# Mutating a helical minibinder against a bacterial cyclic nucleotide-binding domain protein

The site on this bacterial cyclic nucleotide-binding domain-containing protein mixes two kinds of chemistry. Hydrophobic side chains run along a long helix, with charged and polar groups among them and on the neighbouring loops and strands. A binder has to cover the oily surface while compensating any polar group that it cuts off from water.

Target sequence: MGASNKNPDLLKKVYLFNDLTQPELEKILALAYEKAYEKESAVFQEGEIGDAFYIVDQGQVRISTMVPGVGEEALKILRPGDYFGEMALIDDFPRSAAAIAHEGEVKLLAIYKRDFKKLMAEDKEMAYKLMAVFIKTLSTRLRDTNDKLKNIFAIAKSF

Starting binder, 83 residues in three helices: SDEDEYFELLFAAWRLTFRVDDFADSGLLDAAAKKSFRDELSDLIKKIEKHIKEAKDLSSDSKAFLREVASRLKIMHSLIKAL

Here is the predicted structure of the unmutated complex.
């Protein structure tokens, strides 16, 4: 029986896992690998093919993109309990932004795509709970993207 | 299964919406990209509407959600066409 340094209470804060039972959370925790990153080191770069998603355990993560002619633009600051890189679970799409240890050391739980997919195949009830959380945001995402397109159209028409 | 196809279609809609959102943020709206997105949207809408019609074991709530998603994808298609 090996000791684990993983924080068992962390997963209760993670919105993605909101509908999971304690035994289901334990299955997720068993897959997780502890990772640490020094200040300003990259967890991943924009454009990389992702094979894992991450949960912030300690510290802060800066999600950023490089804007031609401008440089780095910070999109979001993530804190303990937040997660990122989850699109790797859905497809092989390249990372749309970089993830960087912000203002200090960061400790993360990494969950690899191959392990997560295996768990989802083994436990269909849990899989449907997780997929349902992803799907709950779809209507909002569609609305927000349509609003962006409307704004672009309105600006184009004004010229 | 009908439920598996339901989730496959919704995740396809999610991935496409993410890509369109990224395209909208790019500031570069070239004609080839617009056409490609319109084609993908049309194909996905057709698949969603087919599943609504043909699914035998899908709940009325799930079918209603697919209709909502299809409706919003049609709006997205029209907006990209107008750009």
């Amino acid at each position: 029986m090996g000791a684990s340094n993983k924080n068992p209470d962390l997963l209760k804060k993670v919105y993605l896992f909101n509908d999971l039972t304690q035994p289901e959370l334990e299955k997720i925790l068993a897959l997780a690998y502890e990772k640490a990153y020094e200040k300003e080191s990259a967890v991943f770069q924009e454009g990389e093919i992702g094979d894992a998603f991450y949960i912030v355990d300690q510290g802060q993560v800066r999600i950023s993109t490089m804007v031609p002619g401008v440089g780095e633009e910070a999109l979001k600051i993530l804190r303990p309990g937040d997660y990122f890189g989850e699109m790797a679970l859905i497809d092989d799409f390249p990372r749309s932004a970089a993830a960087i240890a912000h203002e200090g050391e960061v400790k993360l739980l990494a969950i690899y795509k191959r392990d997560f997919k295996k768990l989802m195949a083994e436990d269909k009830e849990m899989a449907y709970k997780l997929m349902a959380v992803f799907i709950k945001t779809l209507s909002t995402r569609l609305r927000d993207t349509n609003d962006k397109l409307k704004n672009i159209f309105a600006i184009a028409k004004s010229f | 299964s009908d439920e598996d196809e339901y989730f496959e279609l919704l995740f396809a809609a999610w991935r496409l919406t993410f890509r369109v959102d990224d395209f909208a943020d790019s500031g570069l709206l070239d004609a080839a990209a617009k056409k490609s997105f319109r084609d993908e949207l049309s194909d996905l809408i057709k698949k969603i509407e087919k599943h609504i019609k043909e699914a035998k074991d899908l709940s009325s709530d799930s079918k209603a959600f697919l209709r909502e998603v299809a409706s919003r994808l049609k709006i997205m298609h029209s907006l990209i066409k107008a750009l």

All structures and binding outcomes here are computed predictions, not measurements. Each variant carries binder mutations made on the parent sequence, meaning the best design up to that point, and is compared with it.

## W14M/F18D

Relative to the parent sequence, W14M/F18D is predicted to bind far better. On the binder's first helix, Met14 keeps the contacts of Trp14 with target Met87, Phe134, Leu138 and Arg141, and adds Tyr15 and Thr137. Binder Phe18 lies against target Phe93 and Ser96, whereas Asp18 forms a salt bridge with target Arg141, despite the like charge of Glu86 nearby. A more adaptable side chain and a new charge pair may both help, but their shares cannot be separated. Both mutations are carried forward.

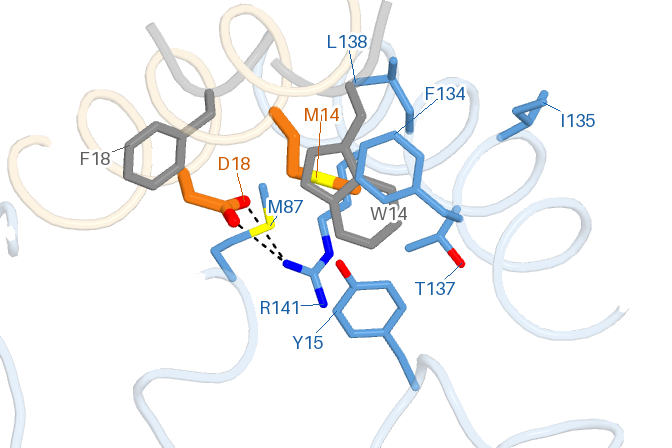
W14M/F18D, with old side chains in gray, new ones in orange and target residues, including Met87, Phe134 and Arg141, in blue. Throughout, dashed lines are the polar contacts of just the one model drawn; the text counts only contacts that most of the models share.

## R15N

In silico, the R15N variant's affinity is on par with the parent sequence. Binder Arg15, on the first helix, touches target Met87 and Phe93 and pairs with Asp91. The shorter, neutral Asn15 retains only Phe93, which suggests that this salt bridge adds little net benefit. The binder keeps Arg15.

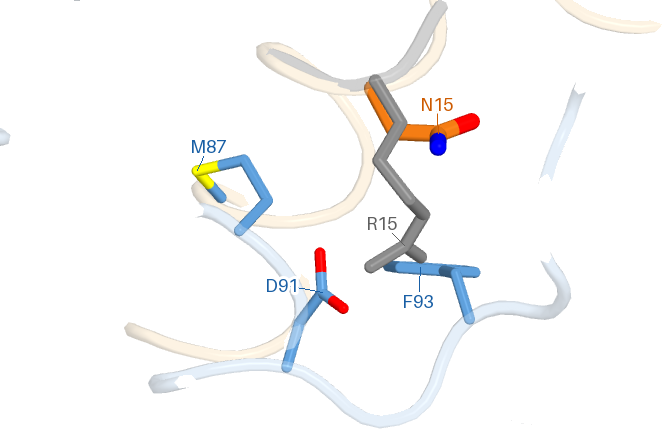
R15N beside target Met87, Asp91 and Phe93.

## E68L

Flag on E68L: predicted affinity is about unchanged. Glu68, on the binder's third helix, hydrogen-bonds to target Ser139, while leucine cannot form that bond and only grazes the serine. Water may satisfy the hydroxyl just as well. The mutation is not kept.

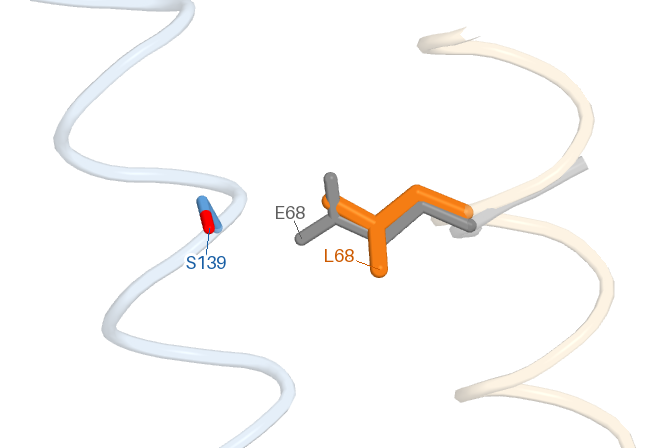
E68L beside target Ser139.

## Y6W/F23V

Y6W/F23V leaves the binder's modelled hold on the target much looser than in the parent sequence. On the first helix, Tyr6 only brushes target Ile135, while Trp6 rests against both it and Met131. However, Val23 lacks the contact of Phe23 with target Leu75. Binder Phe11 also loses target Met131, and Met14 loses target Tyr15 and Met87. The lost packing plausibly outweighs the gain, though either mutation could be responsible. Neither is kept.

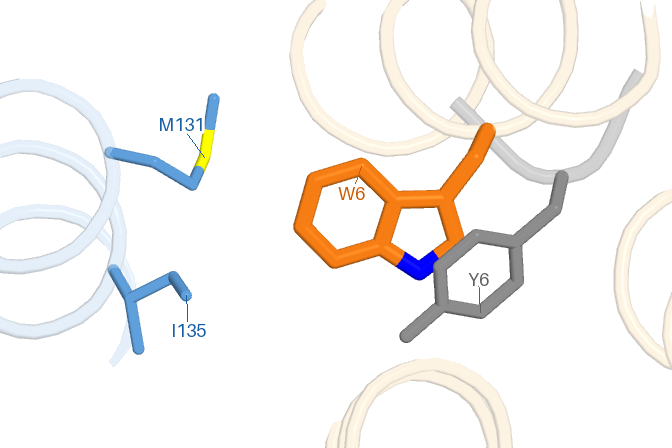
Y6W beside target Met131 and Ile135.

## R15N/D18E

Relative to the parent sequence, R15N/D18E is expected to bind about the same. Binder Asn15 again retains only target Phe93. Glu18, like Asp18, pairs with target Arg141 and sits near Glu86. Since R15N alone changes little, binder position 18 appears to accept either length of acidic side chain. The parent sequence stands.

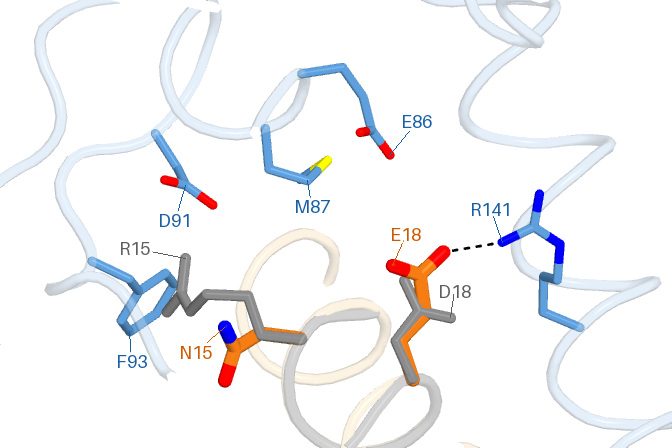
R15N/D18E with target Glu86, Asp91, Phe93 and Arg141.

## D30N

In silico, the D30N variant's affinity improves over the parent sequence. Asp30, in the loop after the binder's first helix, has no consistent partner, whereas Asn30 hydrogen-bonds to the backbone of target Pro68. An amide can donate a hydrogen bond to a backbone carbonyl and a charged carboxylate cannot, which likely explains the gain. D30N is carried forward.

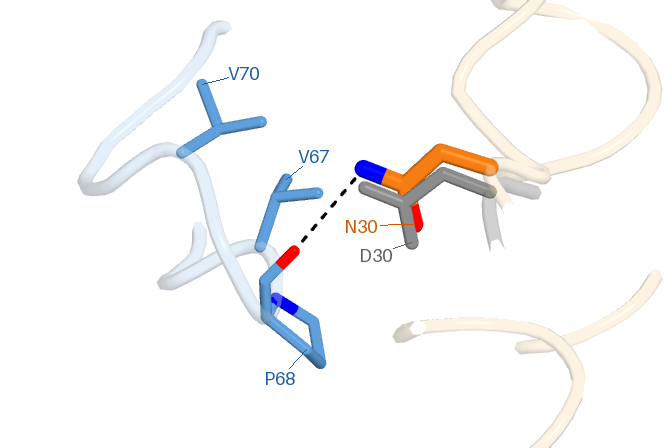
D30N beside target Val67, Pro68 and Val70.

## A13V/A82M

Flag on A13V/A82M: a large predicted affinity loss. On the first helix, Val13 adds target Leu142 to the Leu138 contact of Ala13. On the third, Met82 touches target Phe153, as Ala82 does. Meanwhile, binder Met14 loses target Met87, and binder Leu73 loses target Leu142. Added bulk may displace neighbouring side chains, and valine suits helices less well than alanine, but neither mutation is tested alone. Both are dropped.

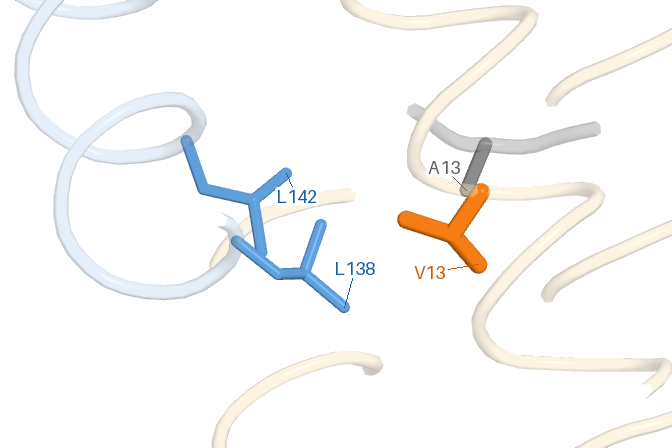
A13V beside target Leu138 and Leu142.

## L10F/F11I

L10F/F11I leaves the predicted hold on the target far looser than in the parent sequence. On the binder's first helix, Phe11 spans target Met87, Ile90, Asp91, Met131 and Phe134, of which Ile11 reaches only Asp91. Phe10 adds target Ile135 to the Phe134 and Leu138 contacts of Leu10. Uncovering the hydrophobic patch beneath Phe11 is a likely cost, although Phe10 may contribute. Neither mutation is kept.

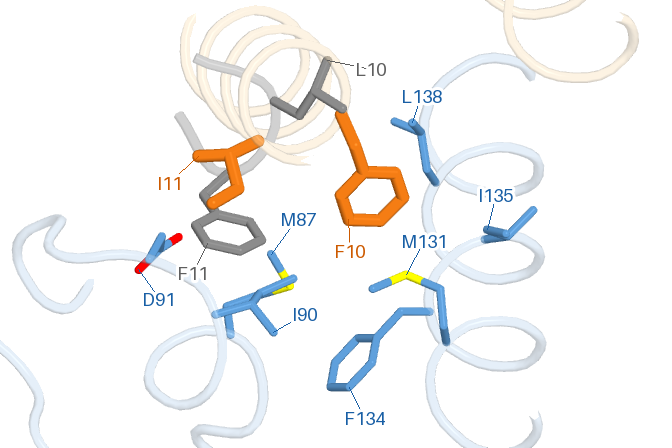
L10F/F11I with target residues including Met87, Ile90, Met131 and Phe134.

## D18H/N30M

Relative to the parent sequence, D18H/N30M is predicted to bind far worse. Binder His18 touches target Met87 in place of the Asp18 salt bridge with Arg141. Met30 gives up the hydrogen bond of Asn30 to target Pro68 and finds no lasting partner. Packing also shifts along the first helix, apparently without compensating for the lost polar interactions. The parent sequence stands.

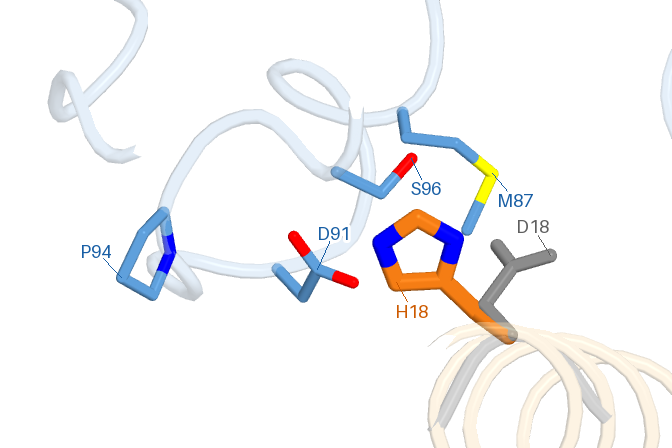
D18H with target Met87, Asp91, Pro94 and Ser96, the old binder overlaid on the new pose.

## I80W

In silico, the I80W variant's affinity declines relative to the parent sequence. Ile80 and Trp80 both meet target Leu149 from the third helix. Elsewhere, binder Phe65 gains target Ser139 and binder Leu10 loses target Phe134. The large ring may fit awkwardly, but the contacts do not clearly explain the decline. Ile80 stays.

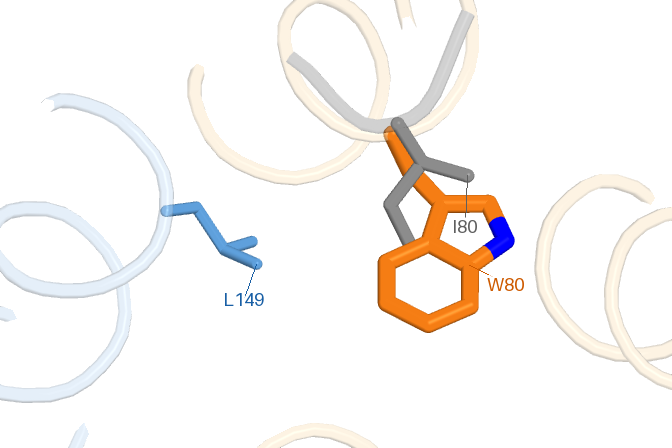
I80W beside target Leu149.

## F11M/L29R

Flag on F11M/L29R: a large loss of computed affinity. The variant cannot be placed reliably on the target, so its contacts are unknown. In the parent sequence, Phe11 covers the patch around target Ile90, Met131 and Phe134, and loop residue Leu29 skims target Leu149. Removing the aromatic ring or adding charge near a hydrophobic surface could each be costly. Both mutations are dropped.

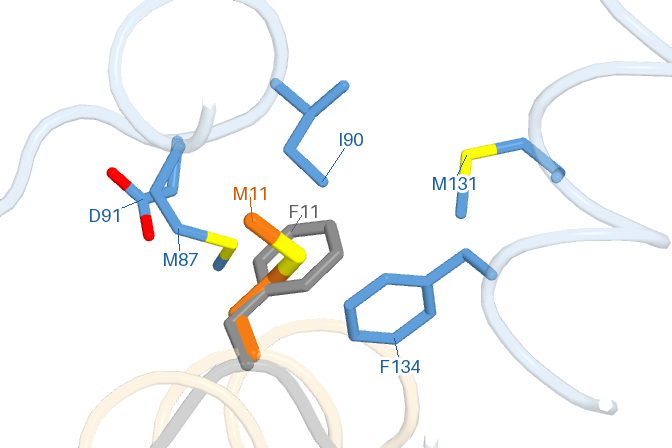
F11M overlaid on the parent's pose, with target Met87, Ile90, Asp91, Met131 and Phe134.

## R72D/M76R

R72D/M76R leaves the modelled hold much looser than in the parent sequence, and no dependable bound arrangement emerges. On the parent's third helix, Arg72 lies against target Leu142 and Met76 against target Thr145 and Asn146. Aspartate lacks arginine's long aliphatic stem, and Arg76 could bring an unpaired charge into the interface. Either might explain the result, and neither mutation is kept.

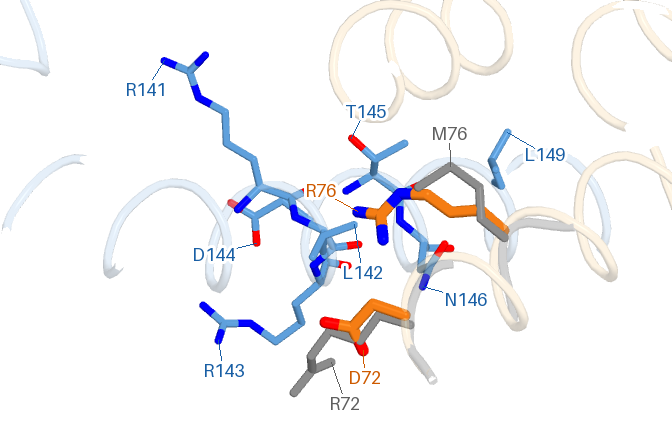
R72D/M76R overlaid on the parent's pose, with target residues including Leu142, Thr145 and Asn146.

## V69L/L83I

Relative to the parent sequence, V69L/L83I is predicted to bind about equally well. On the third helix, Leu69 adds target Leu138 to the Leu142 contact of Val69. At the binder's C-terminus, Ile83 adds target Leu149 to the Ile152 and Phe153 contacts of Leu83. These conservative swaps seem tolerated together, but the extra contacts bring no clear benefit, and the parent sequence stands.

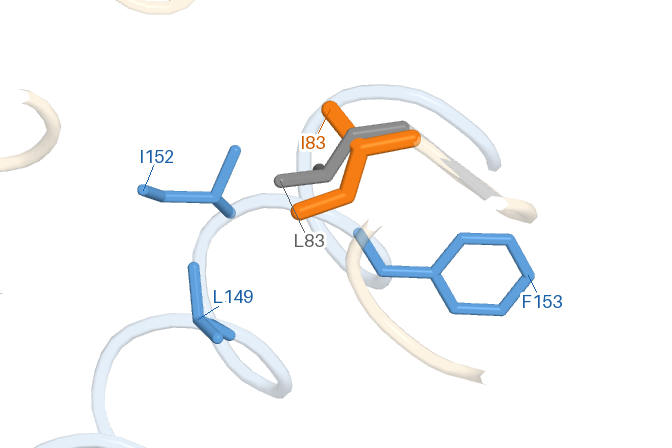
L83I beside target Leu149, Ile152 and Phe153.

## D21E/L73R

In silico, the D21E/L73R variant's affinity falls far below that of the parent sequence, and its placement is too uncertain to assign contacts. In the parent, Asp21 on the first helix hydrogen-bonds to target Thr145 and pairs with Lys148, while Leu73 on the third rests on target Leu142. Glu21 preserves the charge, so arginine in a hydrophobic position is the likelier cause, though this is not isolated. Both mutations are dropped.

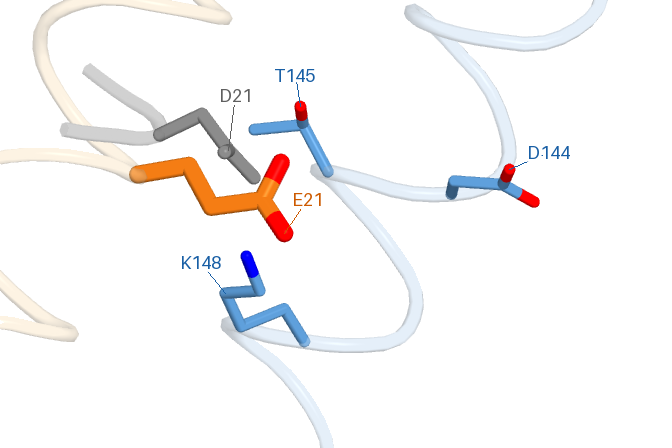
D21E overlaid on the parent's pose, with target Asp144, Thr145 and Lys148.

## T17Y/N30W

Flag on T17Y/N30W: a predicted affinity loss. On the first helix, Tyr17 meets target Arg141, Leu142 and Thr145, just as Thr17 does. Trp30 exchanges the hydrogen bond to target Pro68 for glancing contact with Leu149 and Ile152. Binder Val20 and Leu73 also lose target Thr145 and Leu142, respectively. Both crowding and the missing bond are plausible causes. Neither mutation is kept.

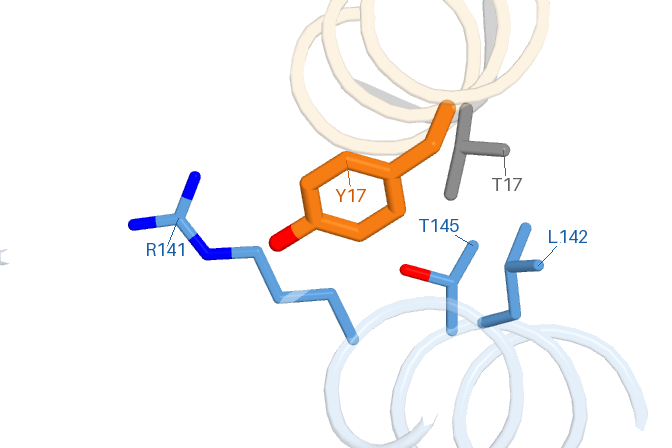
T17Y beside target Arg141, Leu142 and Thr145.

## D21S/A33V

D21S/A33V leaves the predicted hold on the target tighter than in the parent sequence. Binder Ser21 hydrogen-bonds to target Lys148, replacing Asp21's salt bridge to that lysine and its hydrogen bond to Thr145. On the second helix, Val33 rests on target Pro68, as Ala33 does. Serine may cost less to desolvate, and valine may cover the proline ring more fully, but the contacts do not settle which matters. Both mutations are carried forward.

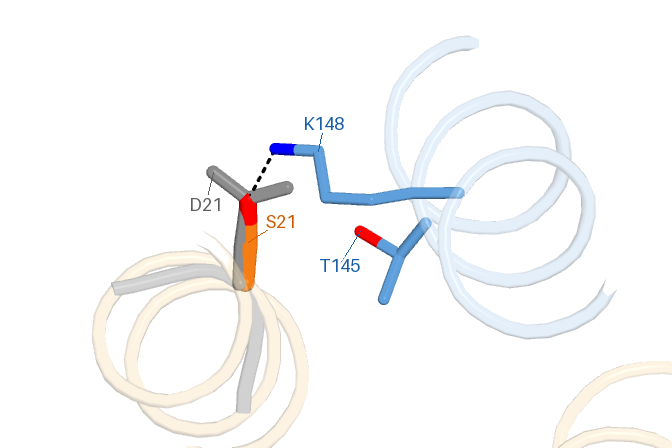
D21S beside target Thr145 and Lys148.

## R72Q

Relative to the parent sequence, R72Q is expected to bind about the same. Like Arg72, binder Gln72 touches target Leu142 and makes a backbone hydrogen bond with Asn146. It adds another hydrogen bond to Asn146, and binder Glu68 pairs with target Arg143, without evident net gain. Positive charge therefore seems unnecessary at this position. Arg72 stays.

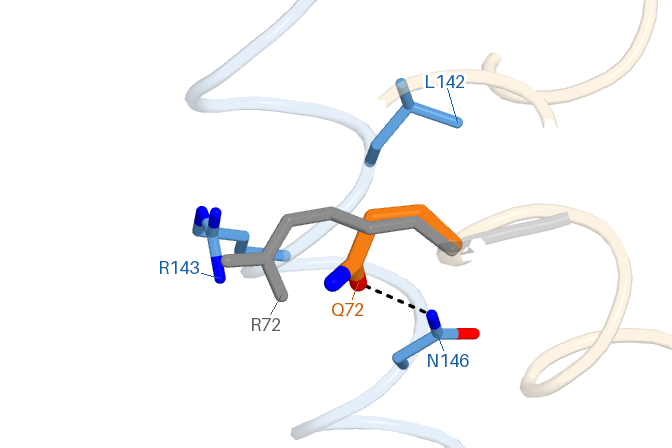
R72Q beside target Leu142, Arg143 and Asn146.

## D25E

In silico, the D25E variant's affinity is on par with the parent sequence. Asp25, late in the binder's first helix, lies against target Lys148 and forms a salt bridge with it. Glu25 loses the packing but keeps the bridge, suggesting that either acid serves. Asp25 stays.

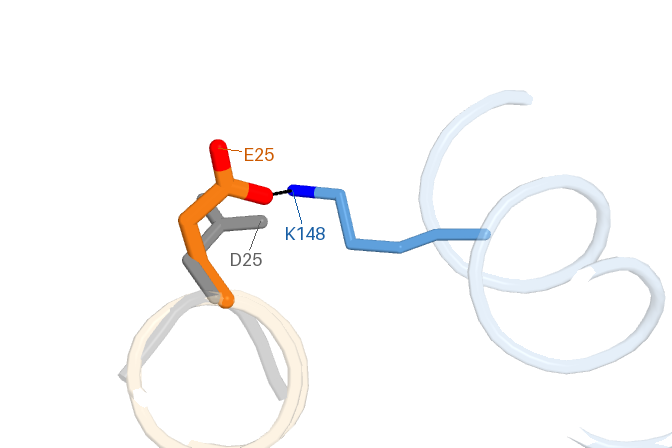
D25E beside target Lys148.

## The resulting design

The best design overall carries W14M/F18D/D21S/D30N/A33V. It is predicted to bind far better than the starting binder, and its interface is modelled with confidence.

Final sequence: SDEDEYFELLFAAMRLTDRVSDFADSGLLNAAVKKSFRDELSDLIKKIEKHIKEAKDLSSDSKAFLREVASRLKIMHSLIKAL

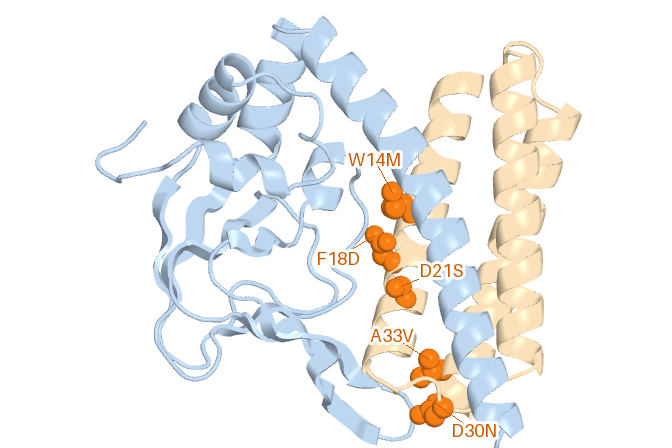
The whole final complex, with the target in pale blue, the binder in pale orange and side chains that differ from the start as orange spheres.

## What this target wants from a binder

The predictions favor a closely fitted hydrophobic face. On the binder's first helix, aromatic Phe11 covers the patch around target Ile90, Met131 and Phe134, with flexible Met14 and small Ala13 against target Leu138. Binder Phe23 meets the target's strands at Val67 and Leu75. The third helix follows the target's long helix with nonpolar residues, including Val69, Leu73, Met76, Leu79 and Ile80.

Around that face, the favored binder has an acid at position 18 for target Arg141 and a hydrogen-bond donor, Asn30, for the backbone of target Pro68. Small, polar Ser21 and hydrophobic Val33 are favored as a pair. The mutations R15N, D25E, E68L, R72Q and V69L/L83I barely alter predicted affinity, so gaining or losing a contact is not always decisive.

The predictions disfavor tryptophan at binder position 80, along with variants that remove the rings at 11 or 23, enlarge 13 or 17, place large hydrophobic residues at 30, or put arginine at 73 or 76. Except for position 80, these warnings come from paired mutations, so the blame on any single position remains an inference.